# Side chains at a minibinder's interface with a response regulator

The target was a two-component system response regulator, possibly a single domain of it.

Target sequence: MILAEDSTLLREGLVRLLIEEGHEVVASVGDGDALLSTTAAYRPDVIVTDVRMPPTHTDEGLRAALEIRKRWPEIGVLVLSQYVEKRYATELITGDSERVGYLLKDRVAQVGEFLDALERVAAGGAAFDPEVVRRLLARTTHTDPLAKLTVREREVLEKMAQGHTNPGIAESLFISLSAVEKHVNALFDKLELASTAGYSRRVLAILRYLGS

Starting binder: SPDDRRLRWVLLDEAFPTEAEAQAYADAALARYADYEVILVKTVIERGLYSIVFLFRRPRRPGQ

Predicted complex (target, then binder):
């Protein structure tokens, strides 16, 4: 098998776990381009990758996984993600369901589930986290979640998704900090984020933007 | 099941802004999983963060 994980320590921990469970790890890599080239060289029975990898940490691992499935449909592909990436996750689960898996990360509770999923995918089966399936199936109609936002509110949300702070947004858009805060509150209200207990509204707004 | 693979392993991966916080986390993890075997512990300082990984394994029953 090949493992793609950009965190050096987590990669070492996962490689040790896989060896202790009787798997042969022929390579471990830290980016999507290395995953593609190494897969071409070794032709493993299964690859495991995170969705987000260098250089942009957006979807490099998922894009590599999709390319591997296209070029070498006999190679099993297991994708690990902290979040559901609807656009690319849909391509994984709506095509051929053989030799493919998509799991949400859970570092403590998921080790056994991870190993079970890996072995199922390597044996030619499928493994999907129930929450991933539920979220994908819950989408029944196309509605632009950002349609209610003004041009200025969309600009503010875009800067938030790029990682800017409210002061950084104010500087970038040449408006006052208080104006940015008003736009942030308005877009939270329009996206109906005010009632979400235990979660940052800022994070949820960013996820809404990236999922649109 | 007592042989549930999910209960056999604990993989911890965390990062902290200070050495003191990383050490406190490590001490708490070793105490929480005192009945487990330590298979791997690794630490690194990366971009100003103190990162730590633990891999714990549940020990076999005595005499097996």
């Amino acid at each position: 098998m090949i493992l793609a994980e950009d965190s050096t320590l987590l990669r070492e921990g996962l490689v040790r776990l896989l060896i202790e469970e009787g798997h042969e790890v022929v390579a471990s890599v830290g980016d999507g381009d290395a995953l593609l080239s190494t897969t071409a060289a070794y032709r493993p029975d299964v690859i495991v990758t995170d969705v987000r990898m260098p250089p942009t940490h957006t979807d490099e691992g998922l894009r590599a996984a999709l390319e591997i499935r296209k070029r070498w449909p006999e190679i099993g592909v297991l994708v690990l993600s902290q979040y559901v990436e609807k656009r690319y996750a849909t391509e994984l689960i709506t095509g051929d369901s053989e030799r493919v898996g998509y799991l949400l990360k859970d570092r403590v509770a998921q080790v056994g589930e991870f190993l079970d999923a890996l072995e199922r995918v390597a044996a030619g089966g499928a493994a999907f986290d129930p929450e991933v399936v539920r979220r994908l199936l819950a989408r029944t109609t196309h509605t632009d979640p950002l349609a209610k936002l003004t041009v200025r509110e969309r600009e503010v949300l875009e800067k938030m998704a790029q990682g800017h702070t409210n002061p950084g947004i104010a500087e970038s858009l040449f408006i006052s900090l208080s104006a940015v805060e008003k736009h942030v509150n308005a877009l939270f209200d329009k996206l109906e984020l005010a009632s979400t207990a235990g979660y940052s509204r800022r994070v949820l707004a960013i996820l809404r933007y990236l999922g649109s | 099941s007592p042989d549930d693979r999910r209960l056999r392993w604990v993989l911890l991966d965390e990062a902290f802004p200070t050495e003191a916080e990383a050490q406190a986390y490590a001490d708490a993890a070793l105490a929480r999983y005192a009945d487990y075997e330590v298979i791997l512990v690794k630490t690194v300082i990366e971009r100003g963060l103190y990162s730590i990984v633990f891999l714990f394994r549940r020990p076999r029953r005595p005499g097996q």

None of these binders was made or assayed; all structures and outcomes are computed predictions.

## Strand 3 and the N-terminal loop

Trial 1 tested L55R, which on its own was predicted to disfavor binding strongly. On binder strand 3, L55 had rested against target R16 and L17, whereas the variant could not be placed reliably. Arginine probably spoiled a nonpolar contact while bringing like charges together.

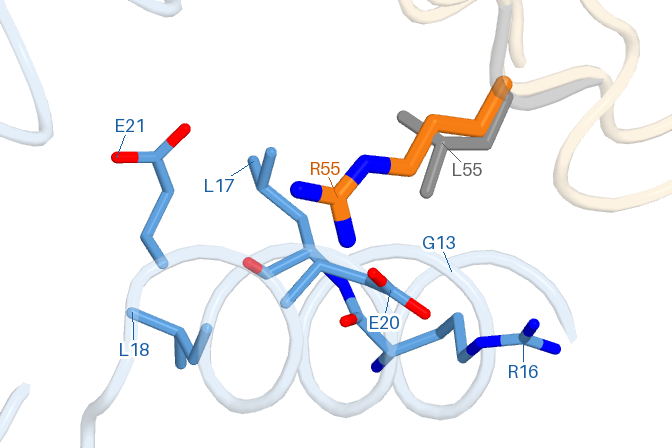
L55R overlaid on the earlier pose near target R16 and L17, with the old side chain gray, the new one orange and target residues blue. The close-ups each come from a single predicted structure, whose polar contacts are dashed; some don't hold up in repeat predictions, and the text doesn't count them.

The R5E variant of trial 2 was dropped, with weaker predicted binding. Binder loop residue R5 had formed salt bridges with target E21, D116 and E119 and lain against G112 and L115. No dependable pose emerged with glutamate, which this acidic patch would likely repel.

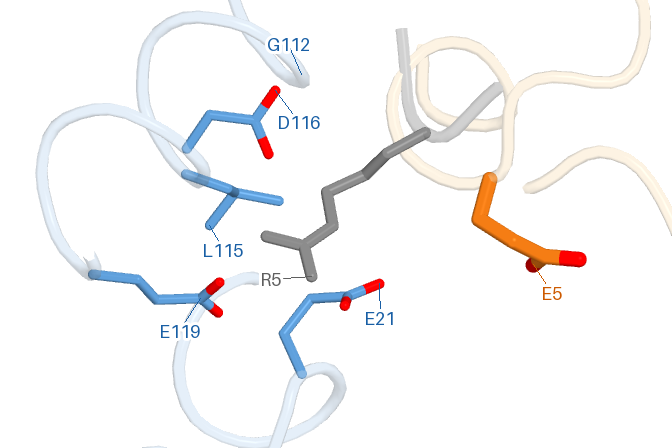
R5E overlaid on the earlier pose near target E21, D116 and E119.

Trial 3 set R57H against the incumbent, still the starting design, and predicted binding heavily favored the incumbent. R57, on binder strand 3, had made a salt bridge with target E20; the variant's placement was uncertain. Histidine, shorter and mostly neutral, presumably could not sustain that pairing.

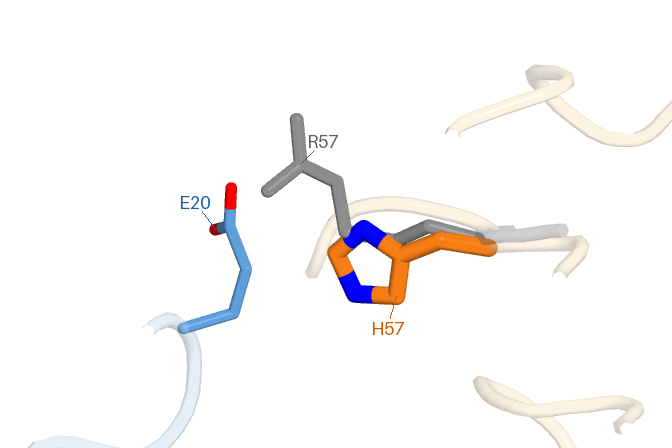
R57H beside target E20.

## Strand 1 and the loops

Taken alone, W9H in trial 4 appeared neutral for predicted binding and was not kept. On binder strand 1, W9 had covered target L17, E20, E21 and V111 and hydrogen-bonded to E21. Histidine preserved all but the V111 contact, suggesting that a smaller ring could do much of the job. The salt bridge from binder R5 to target E21 and the backbone hydrogen bond from binder I39 to target R16 also disappeared, without evident cost.

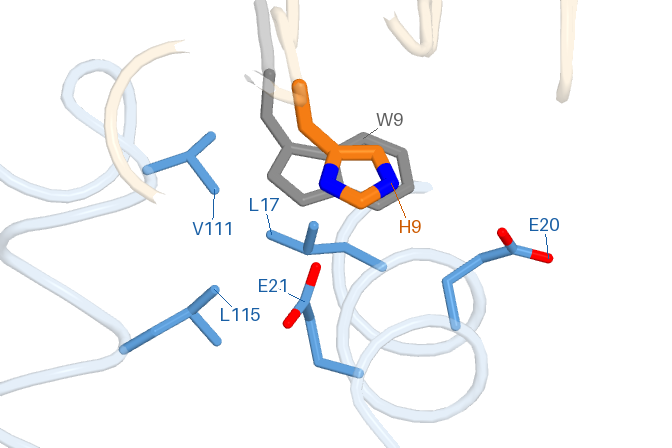
W9H among target L17, E20, E21 and V111.

The D13H variant of trial 5 became the incumbent, with far better predicted binding. On binder strand 1, D13 had leaned on target L10; histidine did so too and added a hydrogen bond to target S7. That bond, the removal of a negative charge, or both may explain the gain. Elsewhere, binder K42 gained packing against target E12, while binder R5 and R6 lost their respective salt bridges to target E21 and E113.

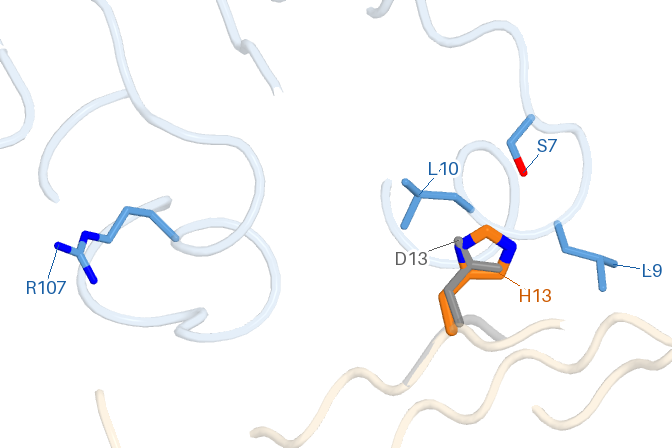
D13H near target S7, L9, L10 and R107.

Trial 6 compared R8E/R47N with the incumbent, and the predicted advantage went to the variant, so both mutations were carried forward. Binder position 8, on strand 1, gave up its salt bridge to target E21, and binder R5 regained its own. Loop position 47 had no lasting target contact either way. R5 and R8 may have competed for one partner, but neither mutation was tested separately.

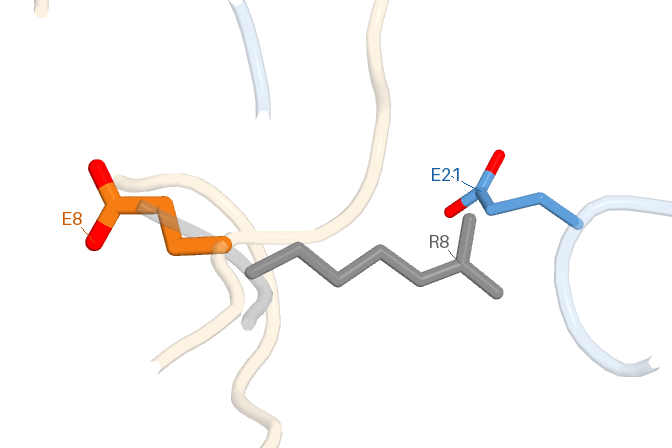
R8E beside target E21.

By itself, P2A in trial 7 left predicted binding about the same, and proline stayed. In the binder's N-terminal loop, P2 had touched target D116. Alanine instead met target G112 and hydrogen-bonded to D116 through the backbone, apparently an even exchange.

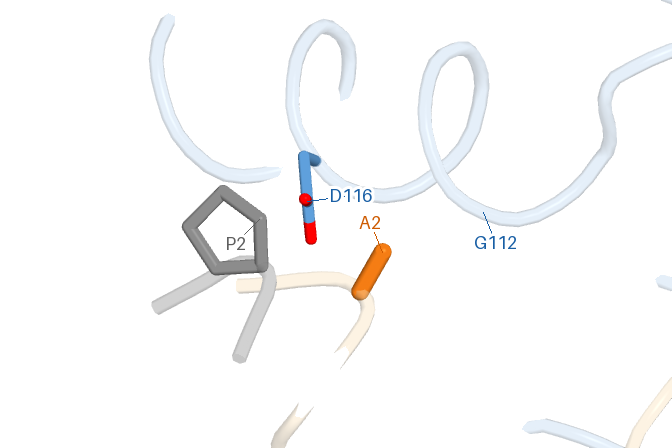
P2A near target G112 and D116.

The R5K/H13K variant of trial 8 was rejected, with much weaker modelled binding. Binder K5 held none of arginine's salt bridges to target E21, D116 and E119, nor its packing on L115 and hydrogen bond to that residue's backbone. Binder K13 still reached target L10 but lost the bond to S7. Charge alone may not replace arginine's broad hydrogen-bonding head, though either mutation could have caused the decline.

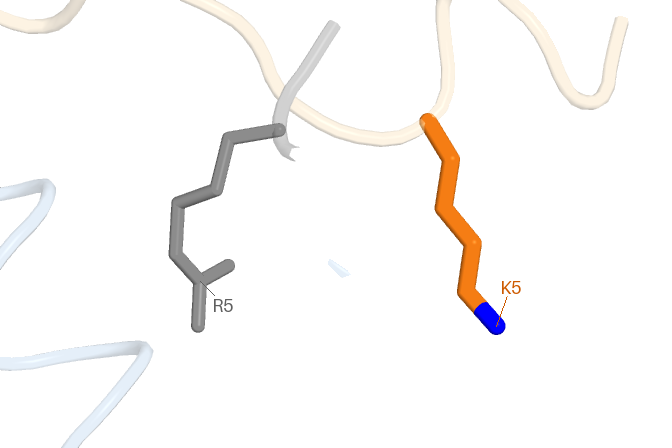
R5K with the old binder overlaid on the new pose and no target residue near enough to draw.

In trial 9, H13P against the incumbent gave the incumbent a large predicted advantage. Binder H13 had engaged target S7 and L10, while the variant found no convincing pose. Proline cannot make histidine's side-chain hydrogen bond and, lacking a backbone NH, may also have distorted the strand.

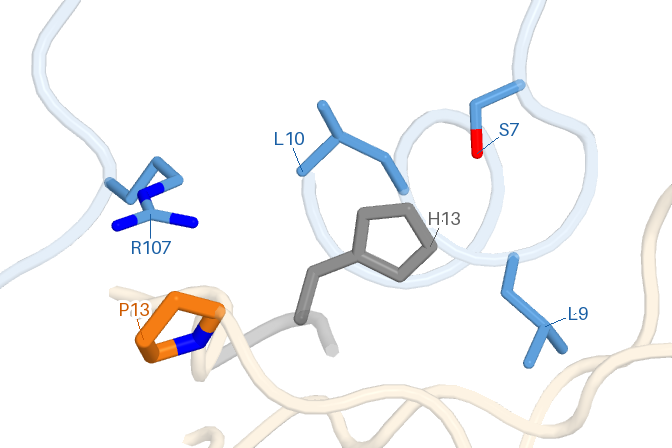
H13P overlaid on the earlier pose near target S7 and L10.

## Across the sheet

Taken as a pair, E14Q/S51Q in trial 10 was computed to be binding-neutral and was left behind. Binder position 14, on strand 1, made no stable target contact before or after. Position 51, on strand 3, only grazed target L9 with either side chain.

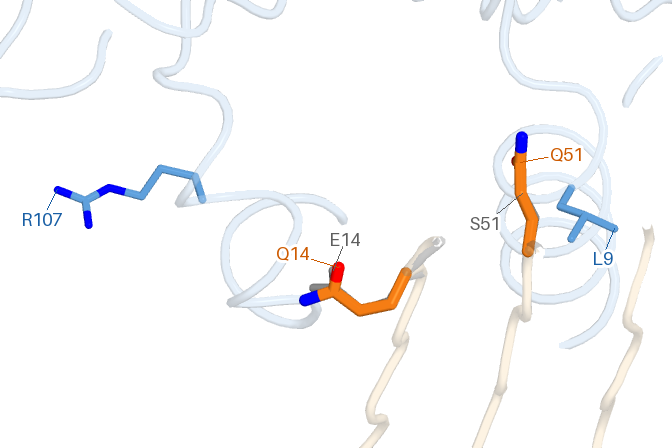
E14Q/S51Q with target L9 and R107.

The K42R variant of trial 11 brought no predicted gain or loss, so lysine remained. On binder strand 2, K42 had lain against target L9 and formed a salt bridge with E12. Arginine did both and added packing on E12, suggesting that either long, positive side chain suited this site.

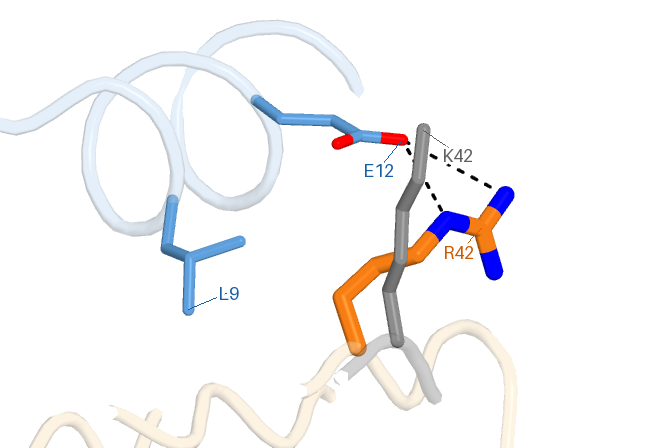
K42R beside target L9 and E12.

Trial 12 matched L12F against the incumbent, and predicted binding favored the incumbent. Neither residue at this binder strand 1 position steadily touched the target, so the contacts did not explain the loss.

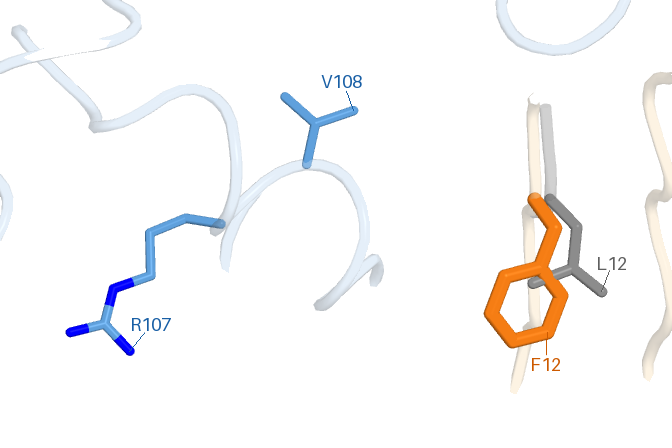
L12F with target R107 and V108.

On its own, I39V in trial 13 appeared neutral in the predictions and was not adopted. I39, on binder strand 2, had met target R16 through packing and a backbone hydrogen bond. Valine kept only the packing, a further hint, after W9H, that this bond was dispensable.

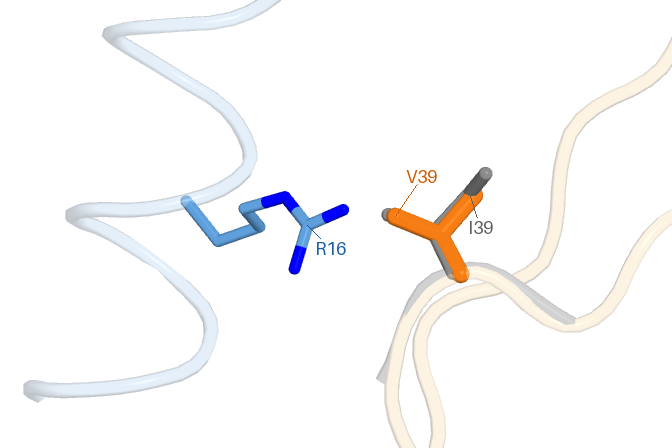
I39V beside target R16, with the old binder overlaid on the new pose.

The E14D/L40S variant of trial 14 was discarded, as it was predicted to bind far worse. Binder position 14 still had no steady partner. On strand 2, serine lost the contact L40 had made with target E12, and binder L11 came away from target G13. Removing nonpolar bulk may have loosened the fit, but an effect of aspartate, a poor strand former, could not be excluded.

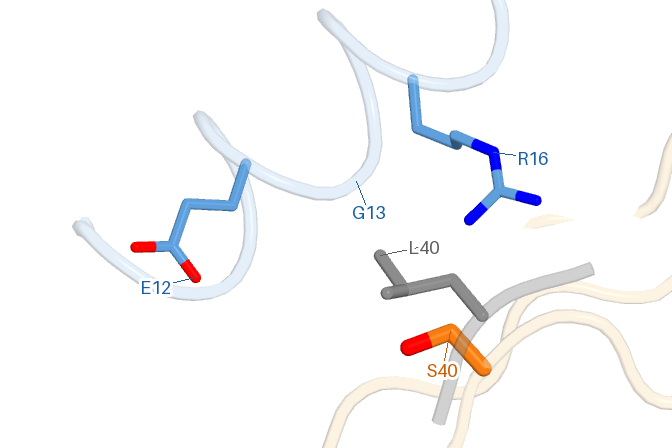
L40S near target E12, G13 and R16.

Trial 15 weighed R57Y against the incumbent, which kept a wide lead in predicted binding. Tyrosine lost the salt bridge from binder R57 to target E20 and made no lasting contact in its place. As with histidine, a ring seemed a poor substitute for a long, positive side chain.

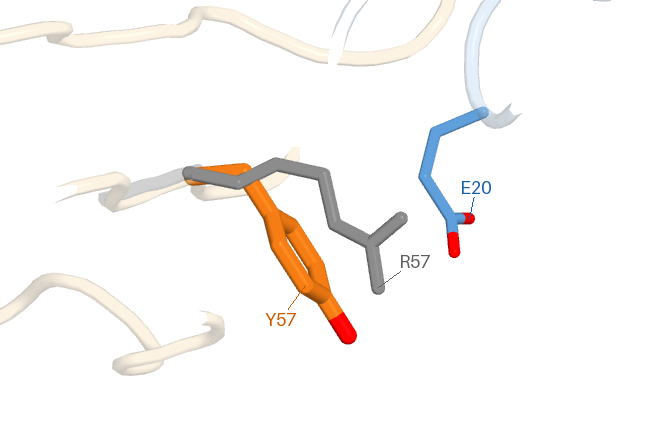
R57Y beside target E20.

## Strand 2 along the target helix

Taken alone, V44L in trial 16 was predicted to favor binding, and the variant became the incumbent. Binder V44 had contacted target L9, while leucine reached T8 as well. Its extra carbon probably let it cover more of the start of the target helix.

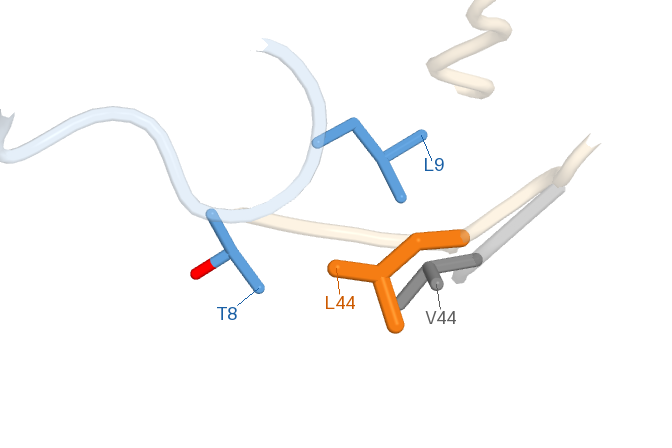
V44L beside target T8 and L9.

The L40M variant of trial 17 showed neither gain nor loss in modelled binding, and leucine stayed. In this incumbent, binder L40 only brushed target E12, G13 and R16. Methionine settled against E12 and R16, yet the similarly sized nonpolar residues seemed interchangeable.

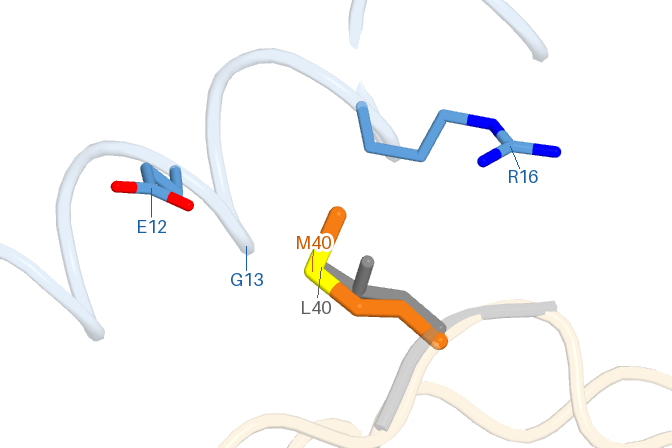
L40M near target E12, G13 and R16.

## The whole interface

The best design carried R8E/D13H/V44L/R47N. It was predicted to bind far better than the start, with a confidently modelled interface.

Final binder: SPDDRRLEWVLLHEAFPTEAEAQAYADAALARYADYEVILVKTLIENGLYSIVFLFRRPRRPGQ

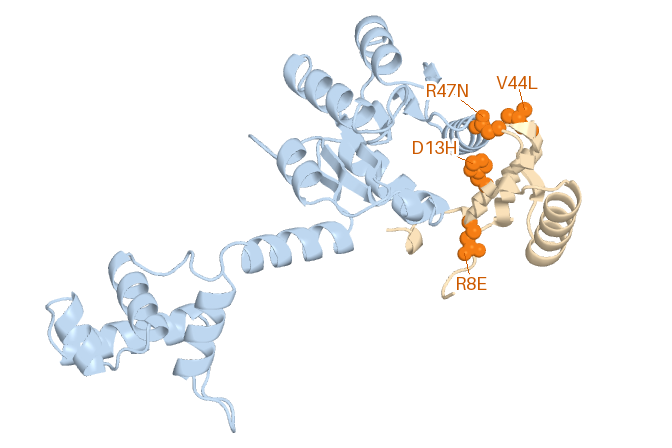
The final complex, with the target pale blue, the binder pale orange and side chains that differ from the start as orange spheres.

The predictions favored positive side chains aimed at the target's acids: binder R5 at target E21, D116 and E119, binder R57 at target E20, and lysine or arginine at binder position 42 for target E12. Placement seemed to matter more than net charge, since the R8E/R47N pair removed arginines and still improved predicted binding.

Along the target helix from T8 to E21, the favored surface was largely nonpolar, built from binder W9, L11, I39, L44, V53 and L55. Leucine outperformed valine at 44, while histidine at 9, valine at 39 and methionine at 40 were tolerated. Beside target S7 and L10, histidine was the best residue tried at binder position 13.

The predictions argued against glutamate at binder position 5, phenylalanine at 12, proline at 13, arginine at 55, and histidine or tyrosine at 57. They also disfavored R5K/H13K and E14D/L40S, each judged only as a pair.